# Fitting a nanobody to an acidic helical surface

A surface crowded with carboxylates is well solvated, and a binder has to make up for the water it displaces there. This site, on a carrier domain-containing protein from Heliomicrobium, is mostly helical and mixes aspartates and glutamates with glutamines and a few aliphatic side chains.

Target sequence: MQVERDRIVALIMDVLADVVEDEALPEGFPPKTDWNEQIKIFGRDGLLDSVGLVTLIVDVEQQVEEQTGRSIVLADERAMSQKQSPFQTIGTLADYVMTLF

Starting nanobody (VHH): QVQLVESGGGVVQTGDSLMLSCTVSGHSVSENSYGWFRQTPRKQREFVAAITRIRDVEIYGNSVKGRFTVSRDNAKNMVYLRMNSLKPEDTAVYFCAVKNPESARLRRADSYAYWGQGTQVTVSS

Backbone model:
Amino acid sequence: MQVERDRIVALIMDVLADVVEDEALPEGFPPKTDWNEQIKIFGRDGLLDSVGLVTLIVDVEQQVEEQTGRSIVLADERAMSQKQSPFQTIGTLADYVMTLF
Amino acid sequence: QVQLVESGGGVVQTGDSLMLSCTVSGHSVSENSYGWFRQTPRKQREFVAAITRIRDVEIYGNSVKGRFTVSRDNAKNMVYLRMNSLKPEDTAVYFCAVKNPESARLRRADSYAYWGQGTQVTVSS
């Protein structure tokens, strides 16, 4: 069975919201009801610091395997060598996850 | 049918440790993710901890991080919550629950399908 990109975008969005569930969003950051795949995760204007990013990575790997049966690794040399960081936005992370299937 | 029964609650002093157990029947503990939540009469149910099916990743709520440990014993079909350095603010009814595998959210109560009846923990000052 093929895994649809829209499903991966939704999964990443849910994990990101979960990671920050108990936190106030930064001033000017879109409310969760307005999130889309352009939401910045890590880097300039990103929602997460380095600890939050590691948490997101672990949770996304877990949920992708749980929901699709596919084991993926996001924090490795291949991801770090990308010209554009896969962790910049929900969309760029979804694109990167899709390449691992 | 899945049933969860919490035990090990009681009255303890500030600074004490306590271990809660969740006995699971009707399916194998190894095949599911589990969460611990707590509730007081005036507040909504608060996420405490979760343990994932895959690789036993432990996730903690901010108020308990560093003090509580979640674990499971697949052979005994049990899930545990060890609570150290207890504070009066930890007083609540504690619930274990089975995560809905279709949800990607680990920290929300509405991501959990089957709930125990709860066990009271009271921490005296």
């Amino acid at each position: 069975m093929q895994v649809e990109r829209d499903r991966i975008v939704a999964l990443i969005m849910d994990v990101l919201a979960d990671v920050v569930e108990d936190e106030a969003l930064p001033e000017g950051f879109p409310p969760k009801t307005d999130w889309n795949e352009q939401i910045k995760i890590f880097g300039r204007d990103g929602l997460l610091d380095s600890v939050g990013l590691v948490t997101l990575i672990v949770d996304v790997e877990q949920q992708v395997e749980e929901q699709t049966g596919r084991s993926i690794v996001l924090a490795d040399e291949r991801a770090m060598s990308q010209k554009q960081s896969p962790f910049q936005t929900i969309g760029t992370l979804a694109d990167y996850v899709m390449t691992l299937f | 049918q899945v049933q969860l029964v919490e035990s090990g609650g009681g009255v303890v002093q500030t600074g004490d440790s306590l271990m809660l157990s969740c006995t699971v029947s009707g399916h194998s503990v190894s095949e599911n993710s589990y969460g611990w939540f707590r509730q007081t009469p005036r507040k909504q149910r608060e996420f405490v901890a979760a343990i994932t099916r895959i690789r036993d990743v432990e996730i903690y709520g901010n108020s308990v991080k560093g003090r509580f440990t979640v674990s499971r014993d697949n052979a005994k079909n049990m899930v545990y919550l060890r609570m150290n350095s207890l504070k009066p603010e930890d007083t609540a009814v504690y619930f274990c629950a089975v995560k809905n595998p279709e949800s990607a959210r680990l920290r929300r109560a509405d991501s959990y399908a089957y709930w125990g009846q709860g066990t009271q923990v009271t921490v005296s000052s």

All structures and binding outcomes here are computed predictions, untested by experiment. Numbering runs sequentially along each chain and follows no antibody scheme. Each round makes one binder mutation in the reference, the best design up to that point.

## Round 1: Arg105 to His

In CDR3, Arg105 forms salt bridges with target Asp18 and Glu21, lies against Asp14, Ala17 and Asp18, and hydrogen-bonds to the Asp14 backbone. Calculations indicate that histidine strongly disfavors complex formation. No reliable binding mode emerges, probably because a short, mostly neutral imidazole cannot replace a far-reaching guanidinium group.

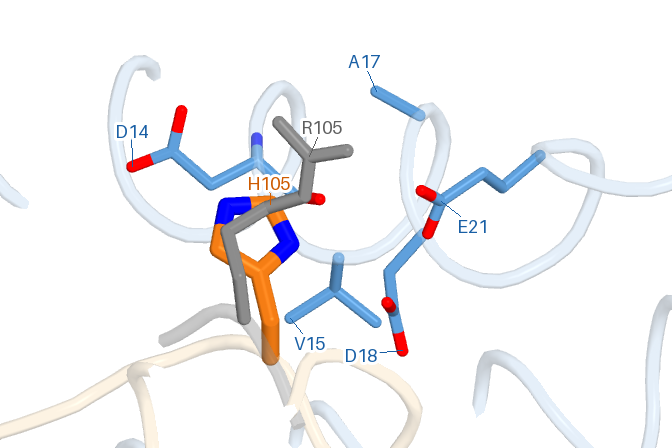
Arg105 to His, with the old side chain gray, the new one orange, and target Asp14, Val15, Ala17, Asp18 and Glu21 blue. Each close-up shows one of several predicted models, with close polar atoms joined by dashes; some don't hold up in repeat predictions, and the text doesn't count them.

## Round 2: Ser28 to Thr

Ser28, in CDR1, has no lasting contact with the target. Applied to the reference, threonine is predicted to be binding-neutral. It also stays clear of the target, so its extra methyl presumably has nothing to act on. Serine is kept.

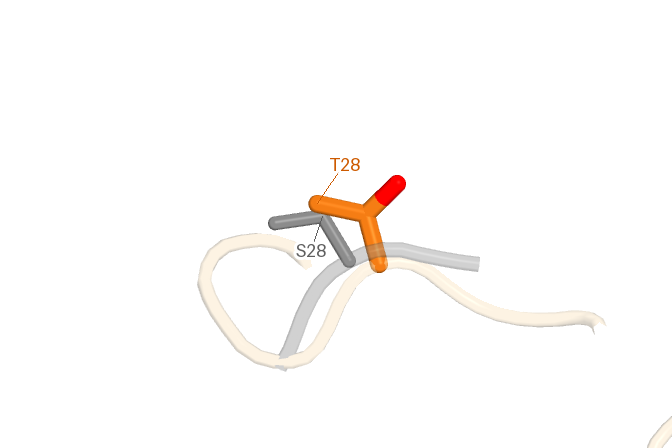
Ser28 to Thr, with no target residue near enough to draw.

## Round 3: Arg55 to Glu

Arg55 in CDR2 makes a salt bridge with target Glu65. Modelling glutamate here suggests much poorer binding. The complex cannot be placed with confidence. Losing the ion pair is the likely cause, perhaps compounded by repulsion between carboxylates.

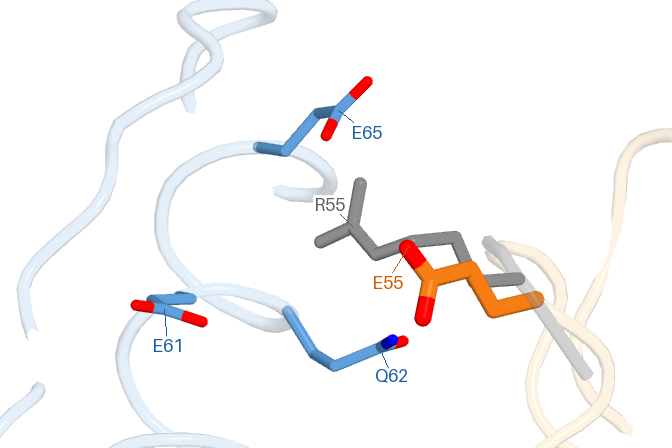
Arg55 to Glu beside target Glu61, Gln62 and Glu65.

## Round 4: Arg107 to His

Arg107 in CDR3 pairs with target Asp18 and Asp59, and also meets Asp18 through packing and a backbone hydrogen bond. In the histidine variant, predicted recognition of the target is far poorer than in the reference. Its position on the target is uncertain, and histidine probably lacks the length and charge to link these aspartates.

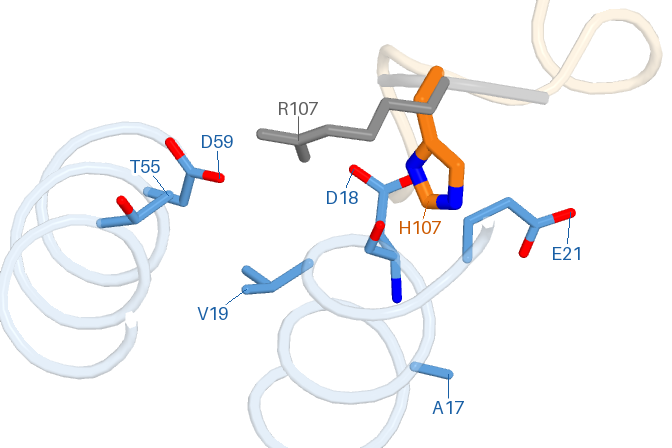
Arg107 to His, overlaid on the reference pose, near target Asp18, Glu21 and Asp59.

## Round 5: Ser33 to Ile

Ser33 in CDR1 only grazes target Glu66. The computed consequence of isoleucine is weakened binding. Ile33 packs against target Gln62, while binder Ile54 loses its contact with Glu66. The bulkier residue may gain its own contact by disturbing the fit of CDR2.

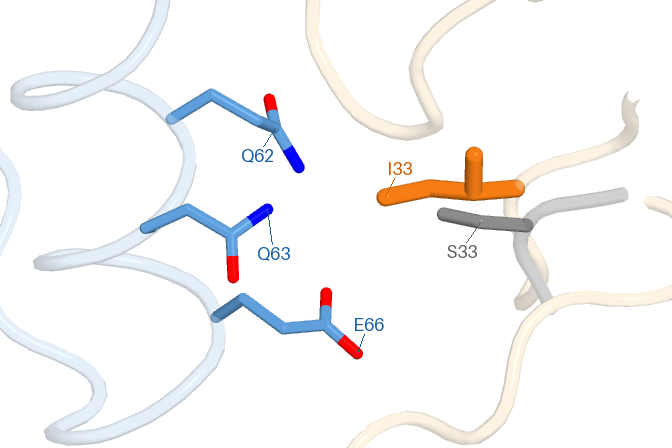
Ser33 to Ile with target Gln62, Gln63 and Glu66.

## Round 6: Arg105 to Ile

Arg105 combines packing along target Asp14, Ala17 and Asp18 with ion pairs to Asp18 and Glu21. It would seem that isoleucine leaves predicted affinity much lower. The model finds no convincing arrangement, which suggests that a branched hydrocarbon cannot stand in for arginine among these acids.

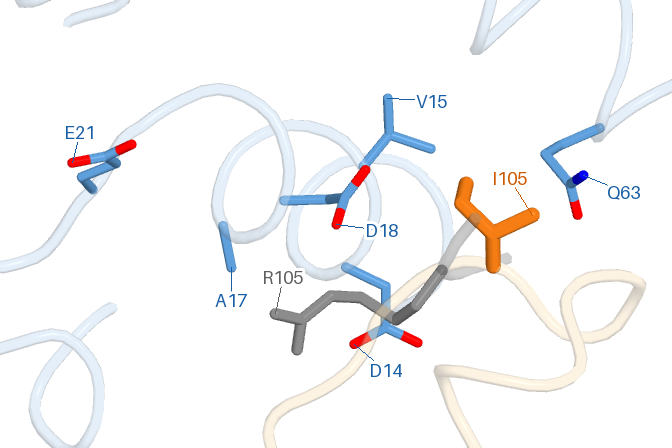
Arg105 to Ile near target Asp14, Ala17, Asp18 and Glu21.

## Round 7: Arg55 to Phe

This mutation puts an aromatic ring where Arg55 pairs with target Glu65. By calculation, it heavily disfavors complex formation, and no dependable geometry results. Since a neutral replacement suffers as well as an acidic one, the missing arginine interaction probably matters even without added repulsion.

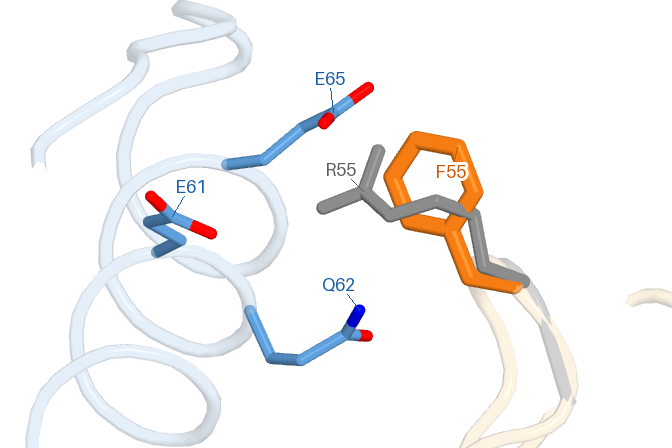
Arg55 to Phe, overlaid on the reference pose, with target Glu61, Gln62 and Glu65.

## Round 8: Ala104 to Ser

Ala104 in CDR3 rests on target Gln63. Introduced into the reference, serine has about no effect on modelled binding. It hydrogen-bonds to target Gln67 in place of that packing, apparently an even trade, and alanine stays.

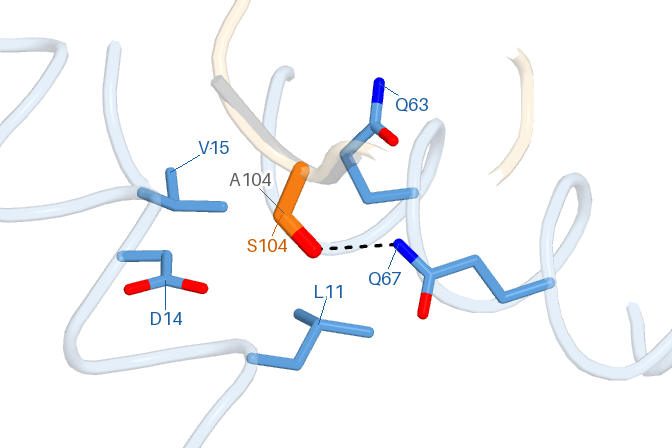
Ala104 to Ser among target Leu11, Asp14, Val15, Gln63 and Gln67.

## Round 9: Arg107 to Phe

Arg107 lies against target Asp18 and bridges it to Asp59. Evaluating phenylalanine suggests far poorer predicted binding. No clear binding mode is found. The ring offers bulk, but presumably nothing to compensate carboxylates for the water they lose.

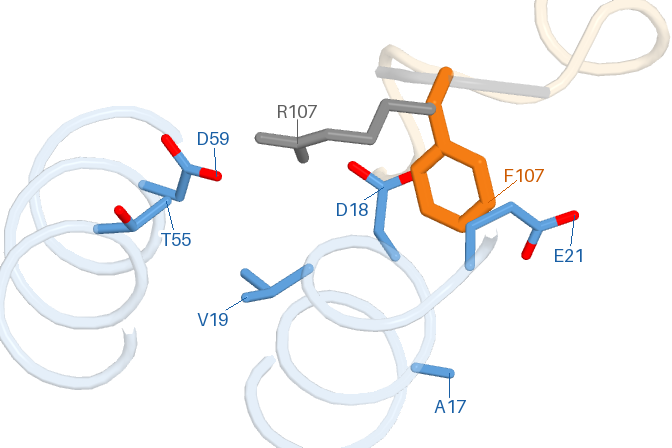
Arg107 to Phe, superposed on the reference pose, near target Asp18, Val19, Thr55 and Asp59.

## Round 10: Arg107 to Ile

An aliphatic side chain now replaces the arginine that pairs with target Asp18 and Asp59. In this variant, computed recognition falls far below that of the reference, and the pose is again unresolved. Histidine, phenylalanine and isoleucine all retain a backbone able to hydrogen-bond, so the long cationic side chain seems to be what counts.

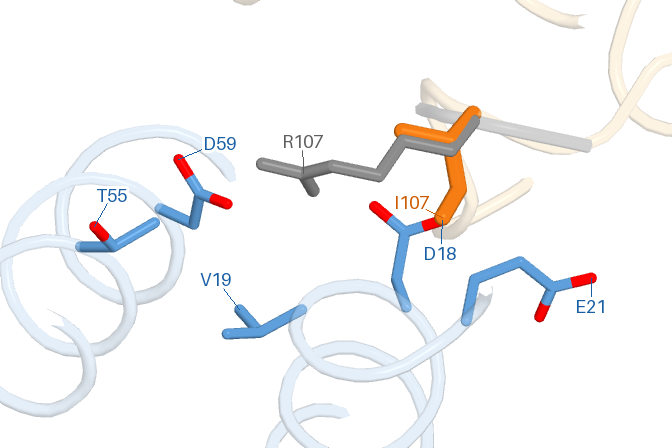
Arg107 to Ile, superposed on the reference pose, near target Asp18, Glu21 and Asp59.

## Round 11: Glu102 to His

Glu102 in CDR3 meets target Gln67 through a backbone hydrogen bond. The predicted consequence of histidine is strengthened binding, and this variant replaces the starting design as the reference.

His102 only brushes Gln67. Elsewhere, binder Arg107 gains packing against target Glu21, and binder Thr52 loses its hydrogen bond to target Gln62. These contacts do not explain the gain, but removing a negative charge near an acidic surface might.

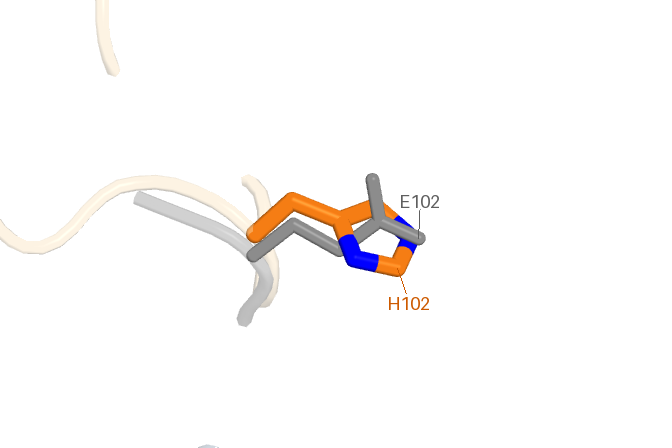
Glu102 to His, with no target residue within drawing range.

## Round 12: Arg105 to Lys

Lysine keeps the charge of Arg105, which pairs with target Asp18 and Glu21, bonds to the Asp14 backbone and sits near the positive Lys32. The mutation appears to leave modelled affinity far lower. No trustworthy pose results. Charge alone seems insufficient, and arginine's extra reach and flat, hydrogen-bonding head may be needed.

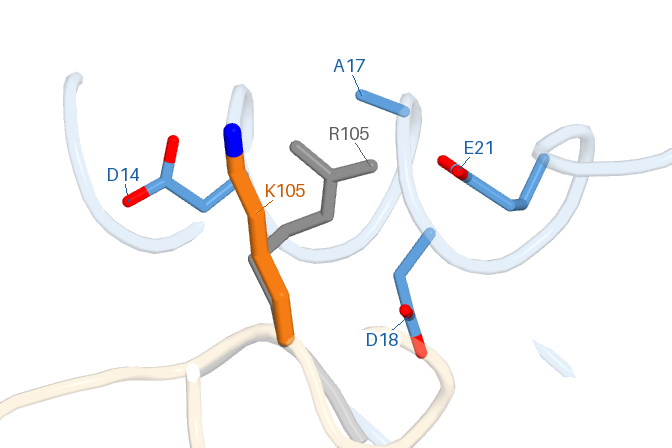
Arg105 to Lys, laid onto the reference pose, with target Asp14, Ala17, Asp18 and Glu21.

## Round 13: Ile59 to His

The binder's Ile59, in CDR2, makes only glancing contact with the target's Asp59. Calculations indicate that histidine favors complex formation, so it joins His102 in the reference.

His59 packs against Asp59 and hydrogen-bonds to it, plausibly suiting a carboxylate better than a hydrocarbon does. Binder Arg53 gains a hydrogen bond to the backbone of target Glu66, and binder Arg107 exchanges its salt bridge to target Asp18 for one to Asp22.

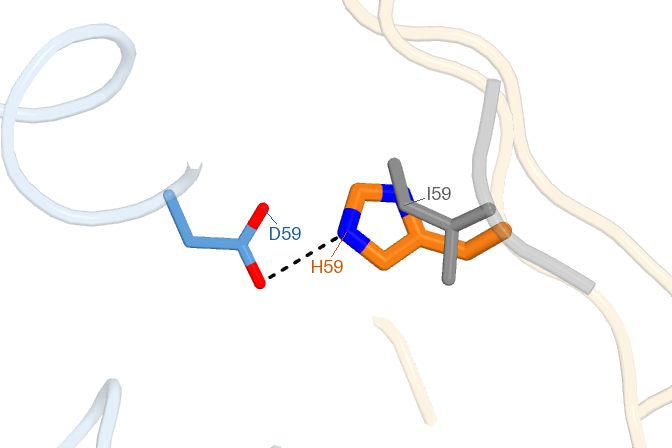
Binder Ile59 to His next to target Asp59.

## Round 14: Val57 to Tyr

Val57 in CDR2 sits against target Val58 and Gln62. Applied to the reference, tyrosine is predicted to disfavor binding. It touches the same residues, but binder Arg55 loses the packing and salt bridge it now makes with target Glu61. The larger ring may nudge the loop out of place.

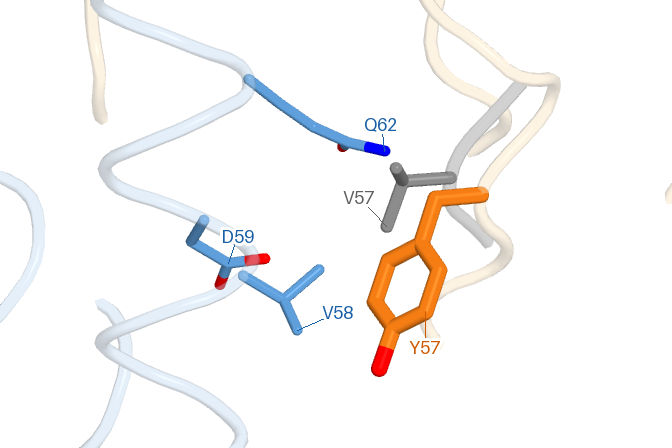
Val57 to Tyr with target Val58, Asp59 and Gln62.

## Round 15: Leu106 to Thr

Leu106 in CDR3 hydrogen-bonds through its backbone to target Asp18. Modelling threonine suggests better binding, and it is carried forward with both histidines.

The backbone bond persists while other contacts rearrange. Binder Arg107 regains its salt bridge to Asp18, as Arg105 stops pairing and packing with that aspartate. Binder Ala104 gains packing on target Asp14, and binder Arg53 trades its bond to the target Glu66 backbone for a salt bridge with that residue. The benefit looks indirect, perhaps because a smaller, polar residue lets the loop settle differently.

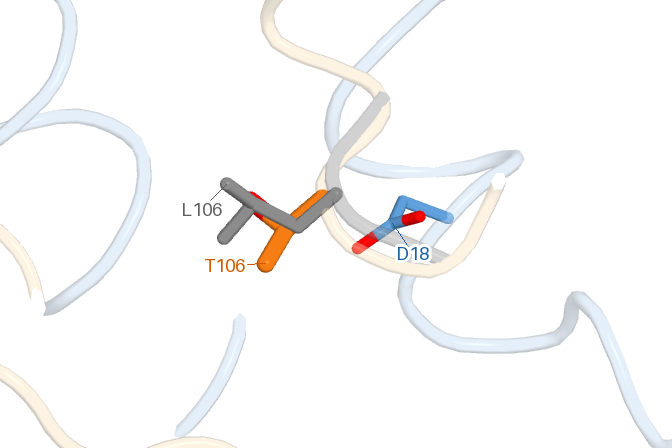
Leu106 to Thr beside target Asp18.

## Round 16: Ala104 to Gly

Ala104 now packs against target Asp14 and Gln63. In the glycine variant, predicted recognition about equals that of the reference, which keeps alanine. Gly104 just skims target Asp14, Val15, Asp18 and Gln63, while binder Arg108 gains packing on target Glu21, possibly offsetting the lost methyl.

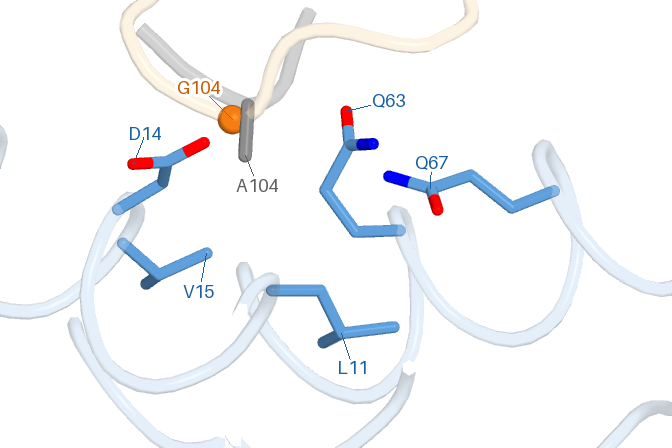
Ala104 to Gly among target Leu11, Asp14, Val15, Gln63 and Gln67.

## Round 17: Arg105 to Gly

In the current reference, Arg105 lies on target Asp14 and Ala17 and pairs with Glu21, close to Lys32. Glycine would seem to leave computed affinity much lower.

Gly105 scarcely reaches target Asp14 and Asp18. Binder Arg55 loses its bonds to target Glu61 and Ser71, and binder Val57 comes off target Val58. New contacts from binder Arg53, Ser103 and Ala104 to target Glu66, Gln67 and Leu11, respectively, do not compensate. Changes as distant as CDR2 suggest that Arg105 helps position the whole interface.

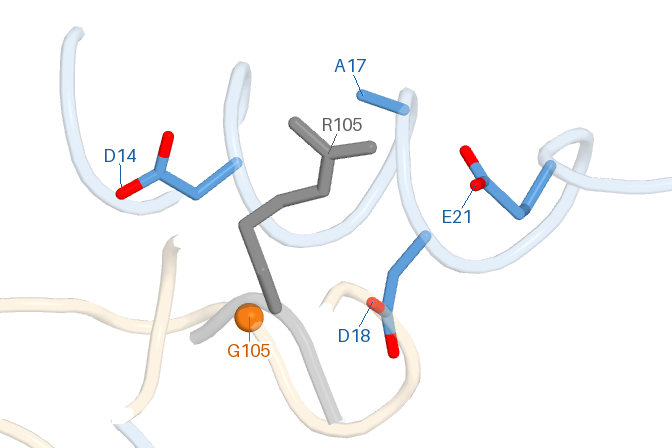
Arg105 to Gly with target Asp14, Ala17, Asp18 and Glu21.

## The resulting design

The best design combines Glu102 to His, Ile59 to His and Leu106 to Thr. Its predicted binding is far better than that of the starting nanobody, and its interface is modelled with confidence.

Final sequence: QVQLVESGGGVVQTGDSLMLSCTVSGHSVSENSYGWFRQTPRKQREFVAAITRIRDVEHYGNSVKGRFTVSRDNAKNMVYLRMNSLKPEDTAVYFCAVKNPHSARTRRADSYAYWGQGTQVTVSS

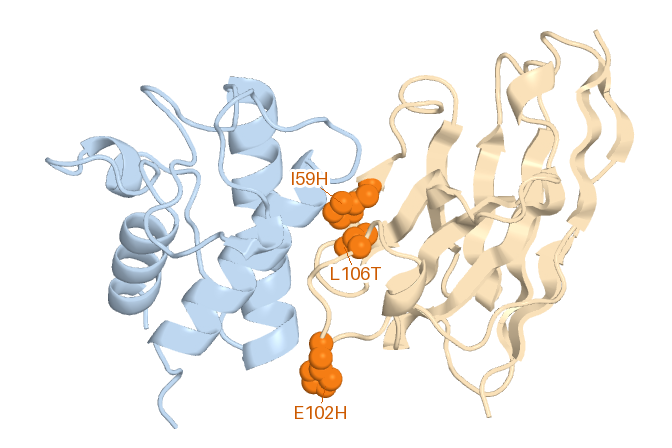
The final complex, with the target pale blue, the binder pale orange and the side chains that differ from the start as orange spheres.

## What this target wants from a binder

The predictions favor arginine at binder positions 55, 105 and 107. In the final design, Arg55 pairs with target Glu61 and Glu65, Arg105 with Glu21, and Arg107 with Asp18. Every replacement tried at these positions costs heavily, even lysine at 105. Binder Arg53 and Arg108 add salt bridges and Ile54 adds packing, though none of these is tested by mutation.

Around those anchors, the models prefer histidine at binder position 59 as a polar partner for target Asp59, histidine over glutamate at 102, and threonine over leucine at 106. Position 104 accepts alanine, serine or glycine about equally. The predictions argue against replacing the anchoring arginines, and against added bulk such as isoleucine at 33 or tyrosine at 57, where the new residue touches the target but another binder residue loses contact.